# Substitutions in a nanobody designed against a Myxococcia CRM domain-containing protein

The target was a CRM domain-containing protein from Myxococcia.

Target sequence: MPLTGKQRRHLRALGHHLEPVVIVGQSGVTEGVIAAVEQALQDHELIKVKINEGPETRQEASARIAEGTGAEQAQLLGRTALYFKKRKEKSKFEKF

Starting nanobody (VHH), numbered sequentially along the chain: EVQLVESGGGLVQAGGSLRLSCVASGIIDDDFVLAWYRQPPGNERDWVATIFNEFIEYADSVKGRFTVSRDNAKNTLYLQMNSLEPEDTATYYCWDGEQDIWGQGTLVTVSS

The two are predicted to dock like this:
């Protein structure tokens, strides 16, 4: 389900202090990047990804990550994207 | 327009306690993301704690010693700081994540 505007605002606020845990390098959004983002979302549900310069624009890279992982993008600020994917069990965001 | 005013800072000896208050001029409630940050002298502003509904999260450095809470009837966010250490010396800021508004800060100095 898509996030509401209010939910996006809350996720941006909750993620304000986060540091990126996955970096997209010069090779762009590879299968390895998608797998890393998926694992990080399973571990943390709300993560930041740093998108370095590469073959894709930051908009293209951020969209490919969202599509490839099934995550919602809550923010794209500069070269940092905030992603959310709620776990089915033991979610920290149960009431979202 | 909403303003945030922190208070309760001061000089305290290591091992002591302080309770900081952050009074909002507007309405806050449980579904606002509210947070405390601190800026040690000469350093960047560091995250301390966040509260949103039942969700409460703390930086590792303060976990078990600090408690965030709020009183929506008084539009106030609190930070109870126990077992203070000299490394807790900083200007403490409250942050309203709904409106992206910061308070002016309150100075906490922990002497050894």
């Amino acid at each position: 389900m898509p996030l509401t505007g209010k939910q996006r605002r809350h996720l941006r606020a909750l993620g304000h202090h986060l540091e990126p845990v996955v970096i997209v390098g010069q090779s762009g959004v590879t299968e390895g990047v998608i797998a890393a983002v998926e694992q990080a979302l399973q571990d943390h549900e709300l993560i930041k990804v740093k998108i370095n310069e590469g073959p894709e624009t930051r908009q293209e890279a951020s969209a490919r990550i969202a599509e490839g992982t099934g995550a919602e993008q809550a923010q794209l600020l500069g070269r940092t994207a905030l992603y959310f994917k709620k776990r089915k069990e033991k979610s920290k965001f149960e009431k979202f | 327009e909403v303003q945030l005013v922190e208070s309760g800072g001061g000089l305290v000896q290591a091992g002591g306690s302080l309770r900081l208050s952050c009074v909002a001029s507007g309405i806050i409630d449980d579904d606002f993301v509210l947070a405390w940050y601190r800026q040690p002298p000469g350093n960047e502003r560091d995250w301390v704690a966040t509260i949103f509904n039942e969700f409460i999260e703390y930086a590792d450095s303060v976990k078990g010693r600090f408690t965030v809470s709020r009183d929506n009837a008084k539009n106030t966010l609190y930070l109870q700081m126990n077992s203070l250490e000299p490394e807790d010396t900083a200007t403490y800021y409250c942050w309203d994540g709904e409106q992206d508004i910061w308070g002016q800060g309150t100075l906490v100095t922990v002497s050894s």

All structures and effects described here are computational predictions, and none was measured in an experiment.

## V33L

The binder bearing V33L was predicted to engage the target far less tightly than the starting design, which served as the baseline. Val33, in CDR1, had rested against the target's helical residues His10, Ala13 and Leu14. With leucine, no binding mode could be modelled reliably, suggesting that the space against this helix was too small for a longer side chain. Valine was retained.

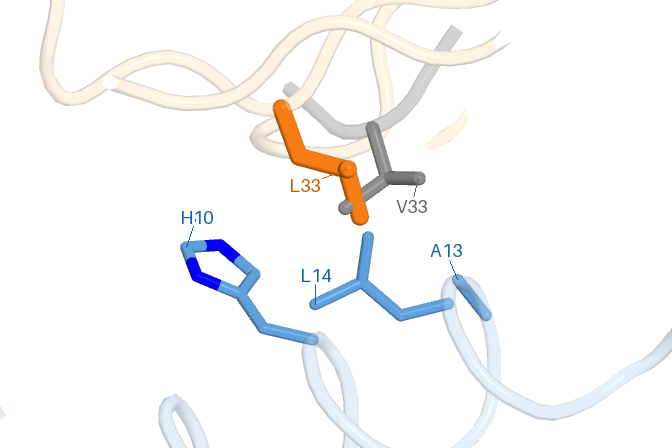
V33L, with the old side chain in gray, the new one in orange and target residues His10, Ala13 and Leu14 in blue. Each close-up shows one of several predicted models, with close polar atoms joined by dashes; the text goes by what most predictions agree on, which may be fewer bonds.

## D31E

When D31E was introduced into CDR1, the predicted complex was about as tight as before. Asp31 had formed a salt bridge with target Lys6 and a backbone hydrogen bond to target His10. The longer glutamate preserved the negative charge and the hydrogen bond but lost the salt bridge, apparently at little cost. The substitution was not adopted.

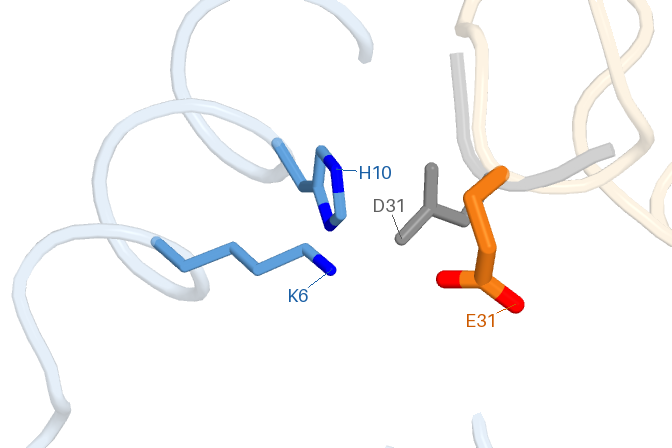
D31E beside target residues Lys6 and His10.

## D31Y/G97L

In the D31Y/G97L variant, predicted recognition of the target was far poorer than in the baseline. Tyrosine removed the charge that had paired with target Lys6, while leucine added bulk in CDR3, where Gly97 had only grazed target Ala13. The binder could not be placed with confidence, and this variant alone did not separate the two effects. Both substitutions were dropped.

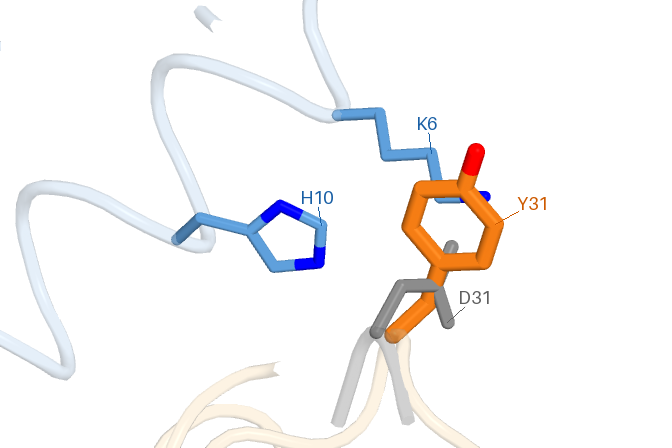
D31Y near target Lys6 and His10, with the variant superimposed on the earlier design's pose.

## D31I/F52Y

The binder bearing D31I/F52Y was expected to engage the target less tightly than the baseline. Ile31 leaned on target His10 but lacked the salt bridge and hydrogen bond of aspartate. In CDR2, Tyr52 kept the contacts of phenylalanine with target His10, Leu14 and Phe96, although binder Phe55 lost its contact with Leu14. Either the missing polar interactions or the added hydroxyl could have been responsible, and neither substitution was kept.

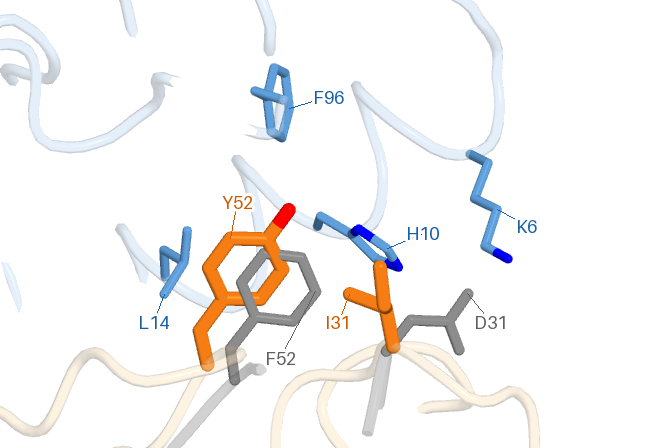
D31I/F52Y with target residues Lys6, His10, Leu14 and Phe96.

## W95F

When W95F was introduced into CDR3, the modelled complex was weaker. Trp95 had lain against target Ala13 and His16, whereas phenylalanine only brushed Ala13. The smaller ring probably could not span the surface covered by the indole, and tryptophan was retained.

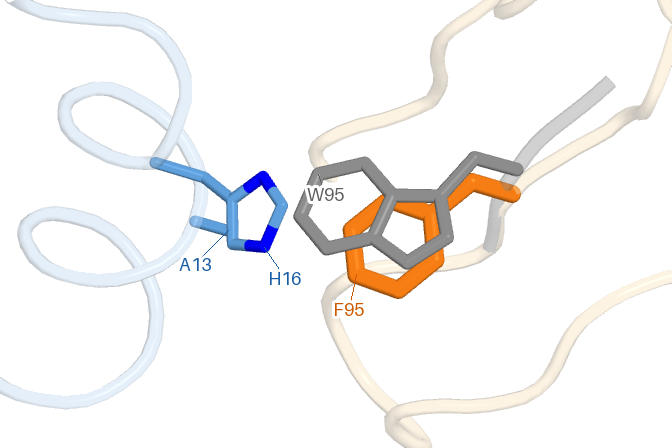
W95F next to target Ala13 and His16.

## G97Q

In the G97Q variant, computed recognition of the target was much poorer than in the baseline. Gly97 of CDR3 had made only marginal contact with target Ala13, and glutamine left the binder without a dependable placement. There may have been no room for its side chain, or the loop may have needed a backbone conformation that glycine adopts more easily. The baseline was unchanged.

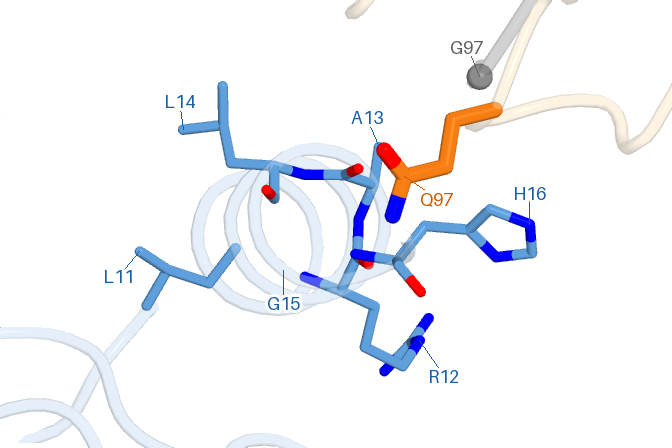
G97Q overlaid on the earlier design's pose, with target residues Leu11 through His16.

## F32M/E98D

The binder bearing F32M/E98D was predicted to engage the target more tightly than the baseline. Neither phenylalanine nor methionine at CDR1 position 32 touched the target consistently. In CDR3, Glu98 had formed a salt bridge with target Arg9 and a hydrogen bond to target His10, whereas the shorter Asp98 only skimmed these residues and Ala13. The contacts did not explain the gain, and neither substitution could be credited alone. Both entered the new baseline.

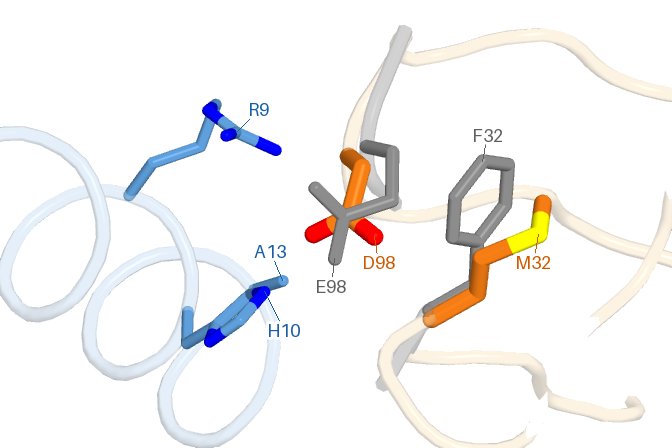
F32M/E98D with target residues Arg9, His10 and Ala13.

## V33F

When V33F was introduced into this baseline, the predicted complex was far weaker. The snug contact of Val33 with target His10, Ala13 and Leu14 gave way to an uncertain binding mode. As with leucine, a larger hydrophobic side chain was poorly tolerated, which pointed to a size limit at this CDR1 position. Valine stayed.

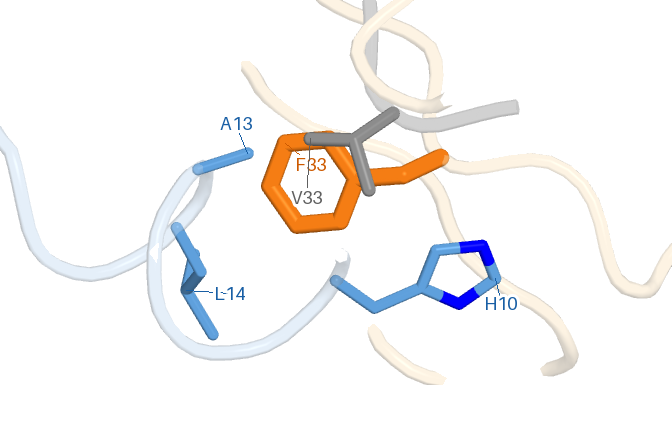
V33F beside target His10, Ala13 and Leu14.

## F55Q

In the F55Q variant, modelled recognition of the target was far poorer than in the baseline. Phe55, in CDR2, had been lodged against target Leu14, Lys92 and Phe93, and no reliable complex emerged with glutamine. A polar amide was presumably a poor partner for this largely nonpolar patch. The substitution was discarded.

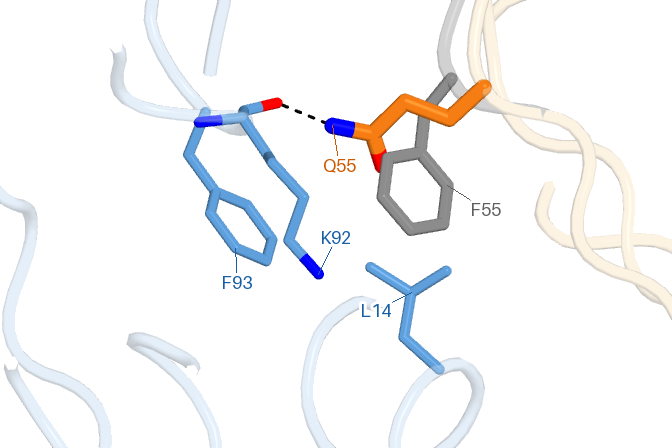
F55Q with target residues Leu14, Lys92 and Phe93.

## D98F

The binder bearing D98F was computed to engage the target less tightly than the baseline. Where Asp98 of CDR3 had made only light contact, Phe98 lay against target Arg9 and His10 and formed a backbone hydrogen bond to Arg9. The closer contact did not account for the result, but losing a negative charge beside a basic stretch of helix may have outweighed it. Aspartate was retained.

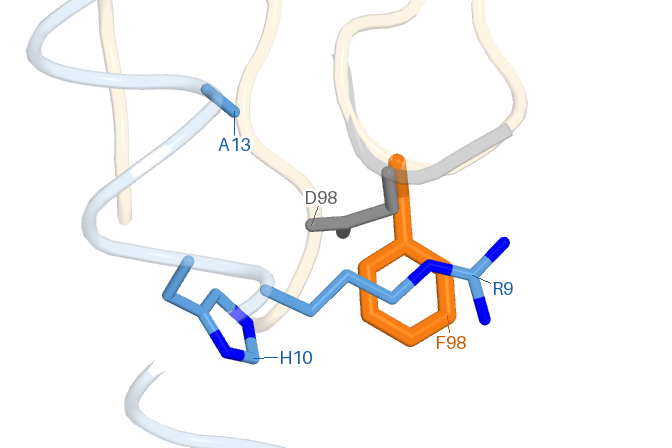
D98F near target Arg9, His10 and Ala13.

## W95K

When W95K was introduced, the complex was predicted to be weaker. Lys95 formed a hydrogen bond to target His16 in place of the packing of tryptophan against Ala13 and His16. Elsewhere, binder Tyr37 and Asp98 gained hydrogen bonds to target His16 and His10, respectively, and binder Glu54 settled against target Lys95. These additions apparently did not make up for the lost aromatic surface, and the baseline stood.

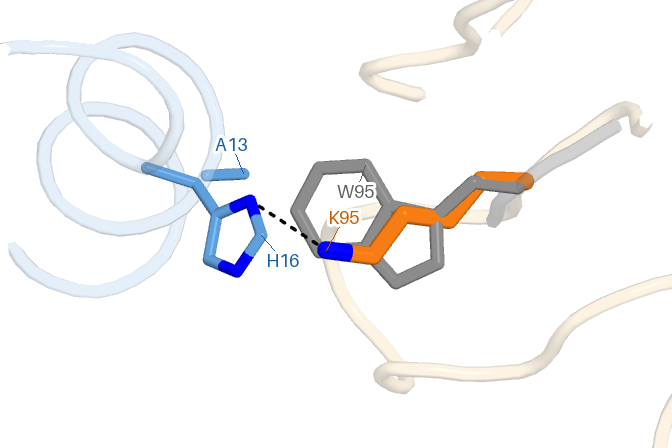
W95K with target residues Ala13 and His16.

## V33L/D98E

In the V33L/D98E variant, predicted recognition was much poorer than in the baseline. Leucine enlarged the CDR1 side chain facing target His10, Ala13 and Leu14, while glutamate restored the starting CDR3 residue near target Arg9. No trustworthy binding mode was found. V33L was the likelier main cause, having produced a large loss by itself in the starting design. Neither substitution was carried forward.

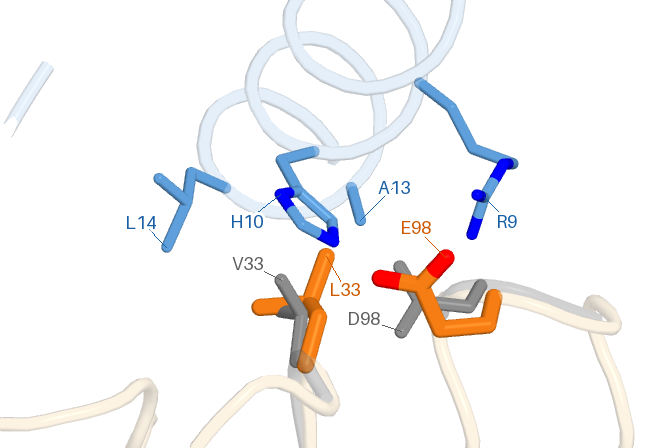
V33L/D98E superimposed on the earlier design's pose, with target Arg9, His10, Ala13 and Leu14.

## W95L

The binder bearing W95L was expected to engage the target far less tightly than the baseline. Without the indole that had covered target Ala13 and His16, its position on the target became uncertain. Together with the phenylalanine result, this suggested that hydrophobicity alone was insufficient and that a broad, flat side chain mattered here. Trp95 was kept.

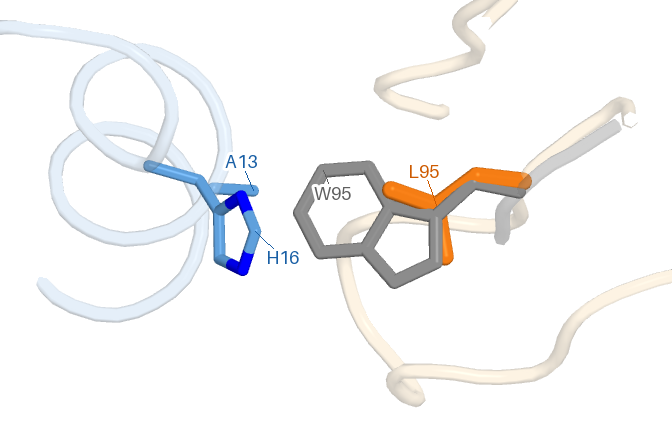
W95L beside target Ala13 and His16.

## N53Y

When N53Y was introduced into CDR2, the modelled complex was tighter. Asn53 had made no persistent contact with the target, whereas Tyr53 reached Lys95 in a target loop and lay against it. An aromatic ring can pack along the aliphatic part of a lysine, so the gain plausibly came from extending the interface. N53Y joined the baseline.

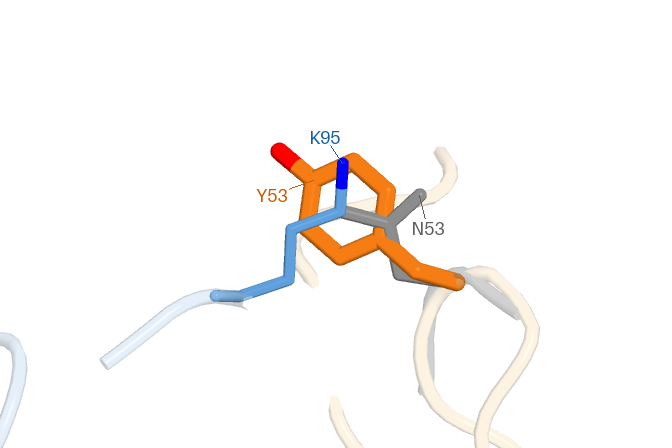
N53Y with target residue Lys95.

## D31E/W95V

In the D31E/W95V variant, computed recognition was far poorer than in the baseline. This time Glu31 held the salt bridge with target Lys6 and rested against it, but lost the backbone hydrogen bond to target His10. Val95 had no lasting contact where tryptophan had covered target Ala13 and His16. Because D31E alone had been roughly neutral on an earlier baseline, W95V was the more probable cause. Both were set aside.

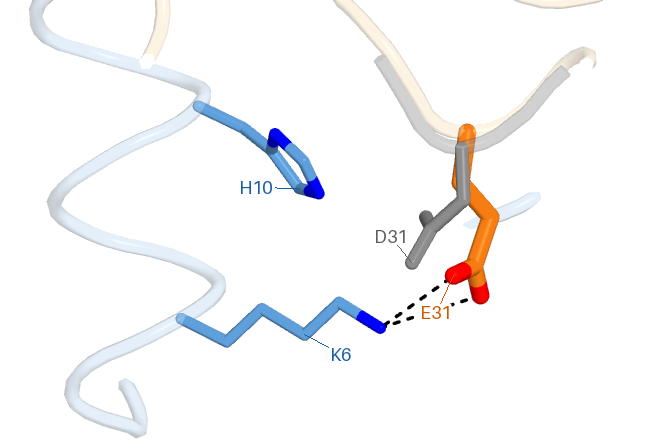
The D31E substitution of this variant, with target Lys6 and His10.

## D31Y

The binder bearing D31Y alone was predicted to engage the target much less tightly than the baseline. Asp31 had linked CDR1 to target Lys6 and His10, and with tyrosine no binding mode could be assigned confidently. D31Y was thus sufficient for a large loss without G97L, probably because a bulky neutral ring suited this basic site poorly. Aspartate remained.

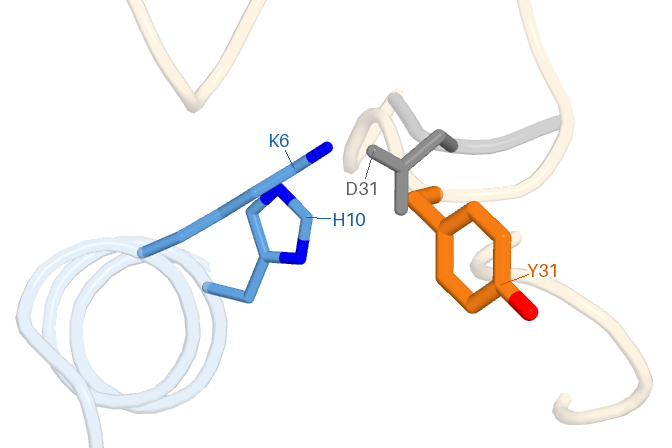
D31Y next to target residues Lys6 and His10.

## D31Y/T50L

When D31Y/T50L was introduced, the predicted complex was far weaker. The acidic partner of target Lys6 was again removed, and leucine replaced Thr50, a CDR2 residue that had lightly touched target Leu14. The placement of the binder was again unreliable. T50L did not rescue D31Y, but its own effect could not be judged. Neither was adopted.

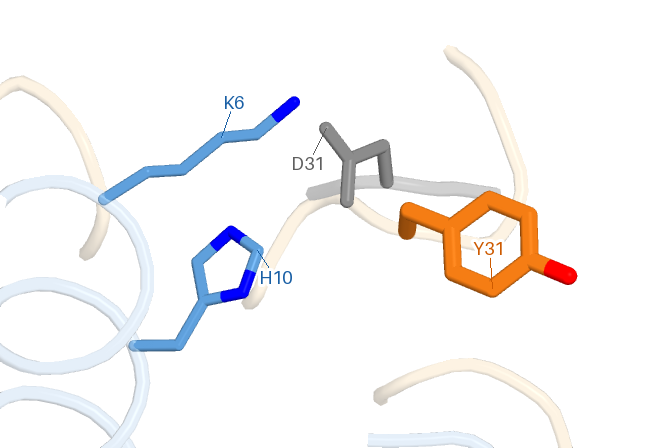
The D31Y substitution of this variant, with target Lys6 and His10.

## F55L

In the F55L variant, predicted recognition of the target was improved over the baseline. Phe55 had contacted target Leu14, Lys92 and Phe93, whereas Leu55 packed against Phe93 alone, so the contacts offered no clear reason for the gain. The contrast with glutamine suggested that this CDR2 position needed a nonpolar side chain, though not necessarily an aromatic one. F55L was carried forward.

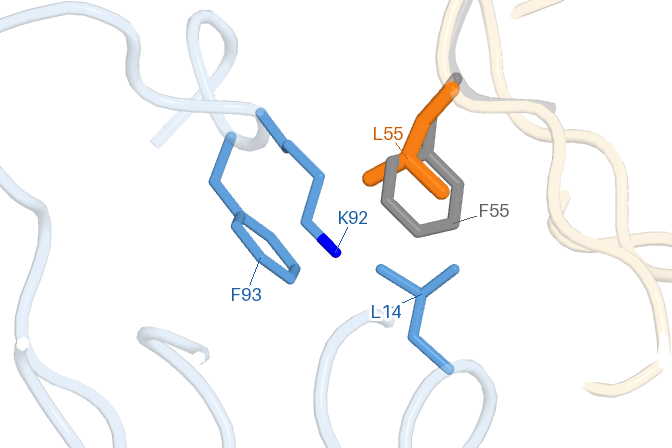
F55L with target residues Leu14, Lys92 and Phe93.

## The resulting design

The best design overall carried F32M/N53Y/F55L/E98D. It had a confidently modelled interface and was predicted to bind far better than the starting nanobody.

Final sequence: EVQLVESGGGLVQAGGSLRLSCVASGIIDDDMVLAWYRQPPGNERDWVATIFYELIEYADSVKGRFTVSRDNAKNTLYLQMNSLEPEDTATYYCWDGDQDIWGQGTLVTVSS

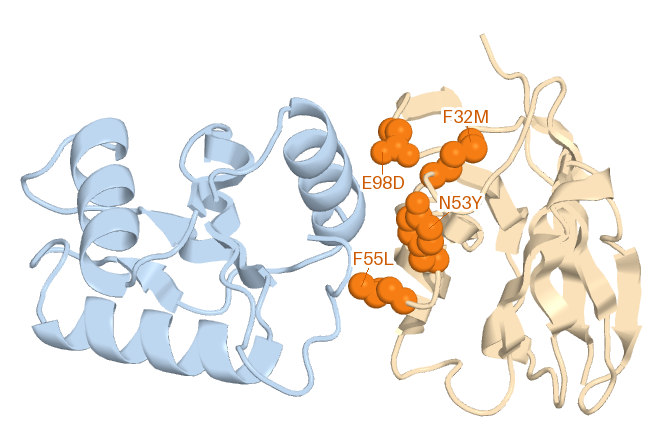
The whole final complex, with the target in pale blue, the binder in pale orange and the side chains that differ from the start as orange spheres.

## What the predictions favored

Along the helical surface of the target, the predictions favored a close match in shape. Binder position 33 called for a compact hydrophobic residue, valine, against target His10, Ala13 and Leu14, and position 95 for the broad ring of tryptophan over target Ala13 and His16. Acidic residues were favored near the basic part of this surface: in the final model, binder Asp31 paired with target Lys6, and both Asp31 and Asp98 formed hydrogen bonds to target His10. The advantage of Asp98 over glutamate was seen only together with Met32.

Toward the target's C-terminal loop, the predictions favored nonpolar and aromatic side chains in CDR2, with Leu55 on target Phe93 and Tyr53 on target Lys95. Binder Phe52 bridged the two regions by contacting target His10, Leu14, Lys95 and Phe96. Binder Glu57 formed a salt bridge with target Lys92, and framework residues Tyr37 and Trp47 rested on target His16 and His17, although these three binder positions were never varied.

The changes to avoid, according to the models, were larger side chains at binder position 33, smaller ones at 95, glutamine at 55 or 97, and an aromatic ring in place of the acid at 31 or 98.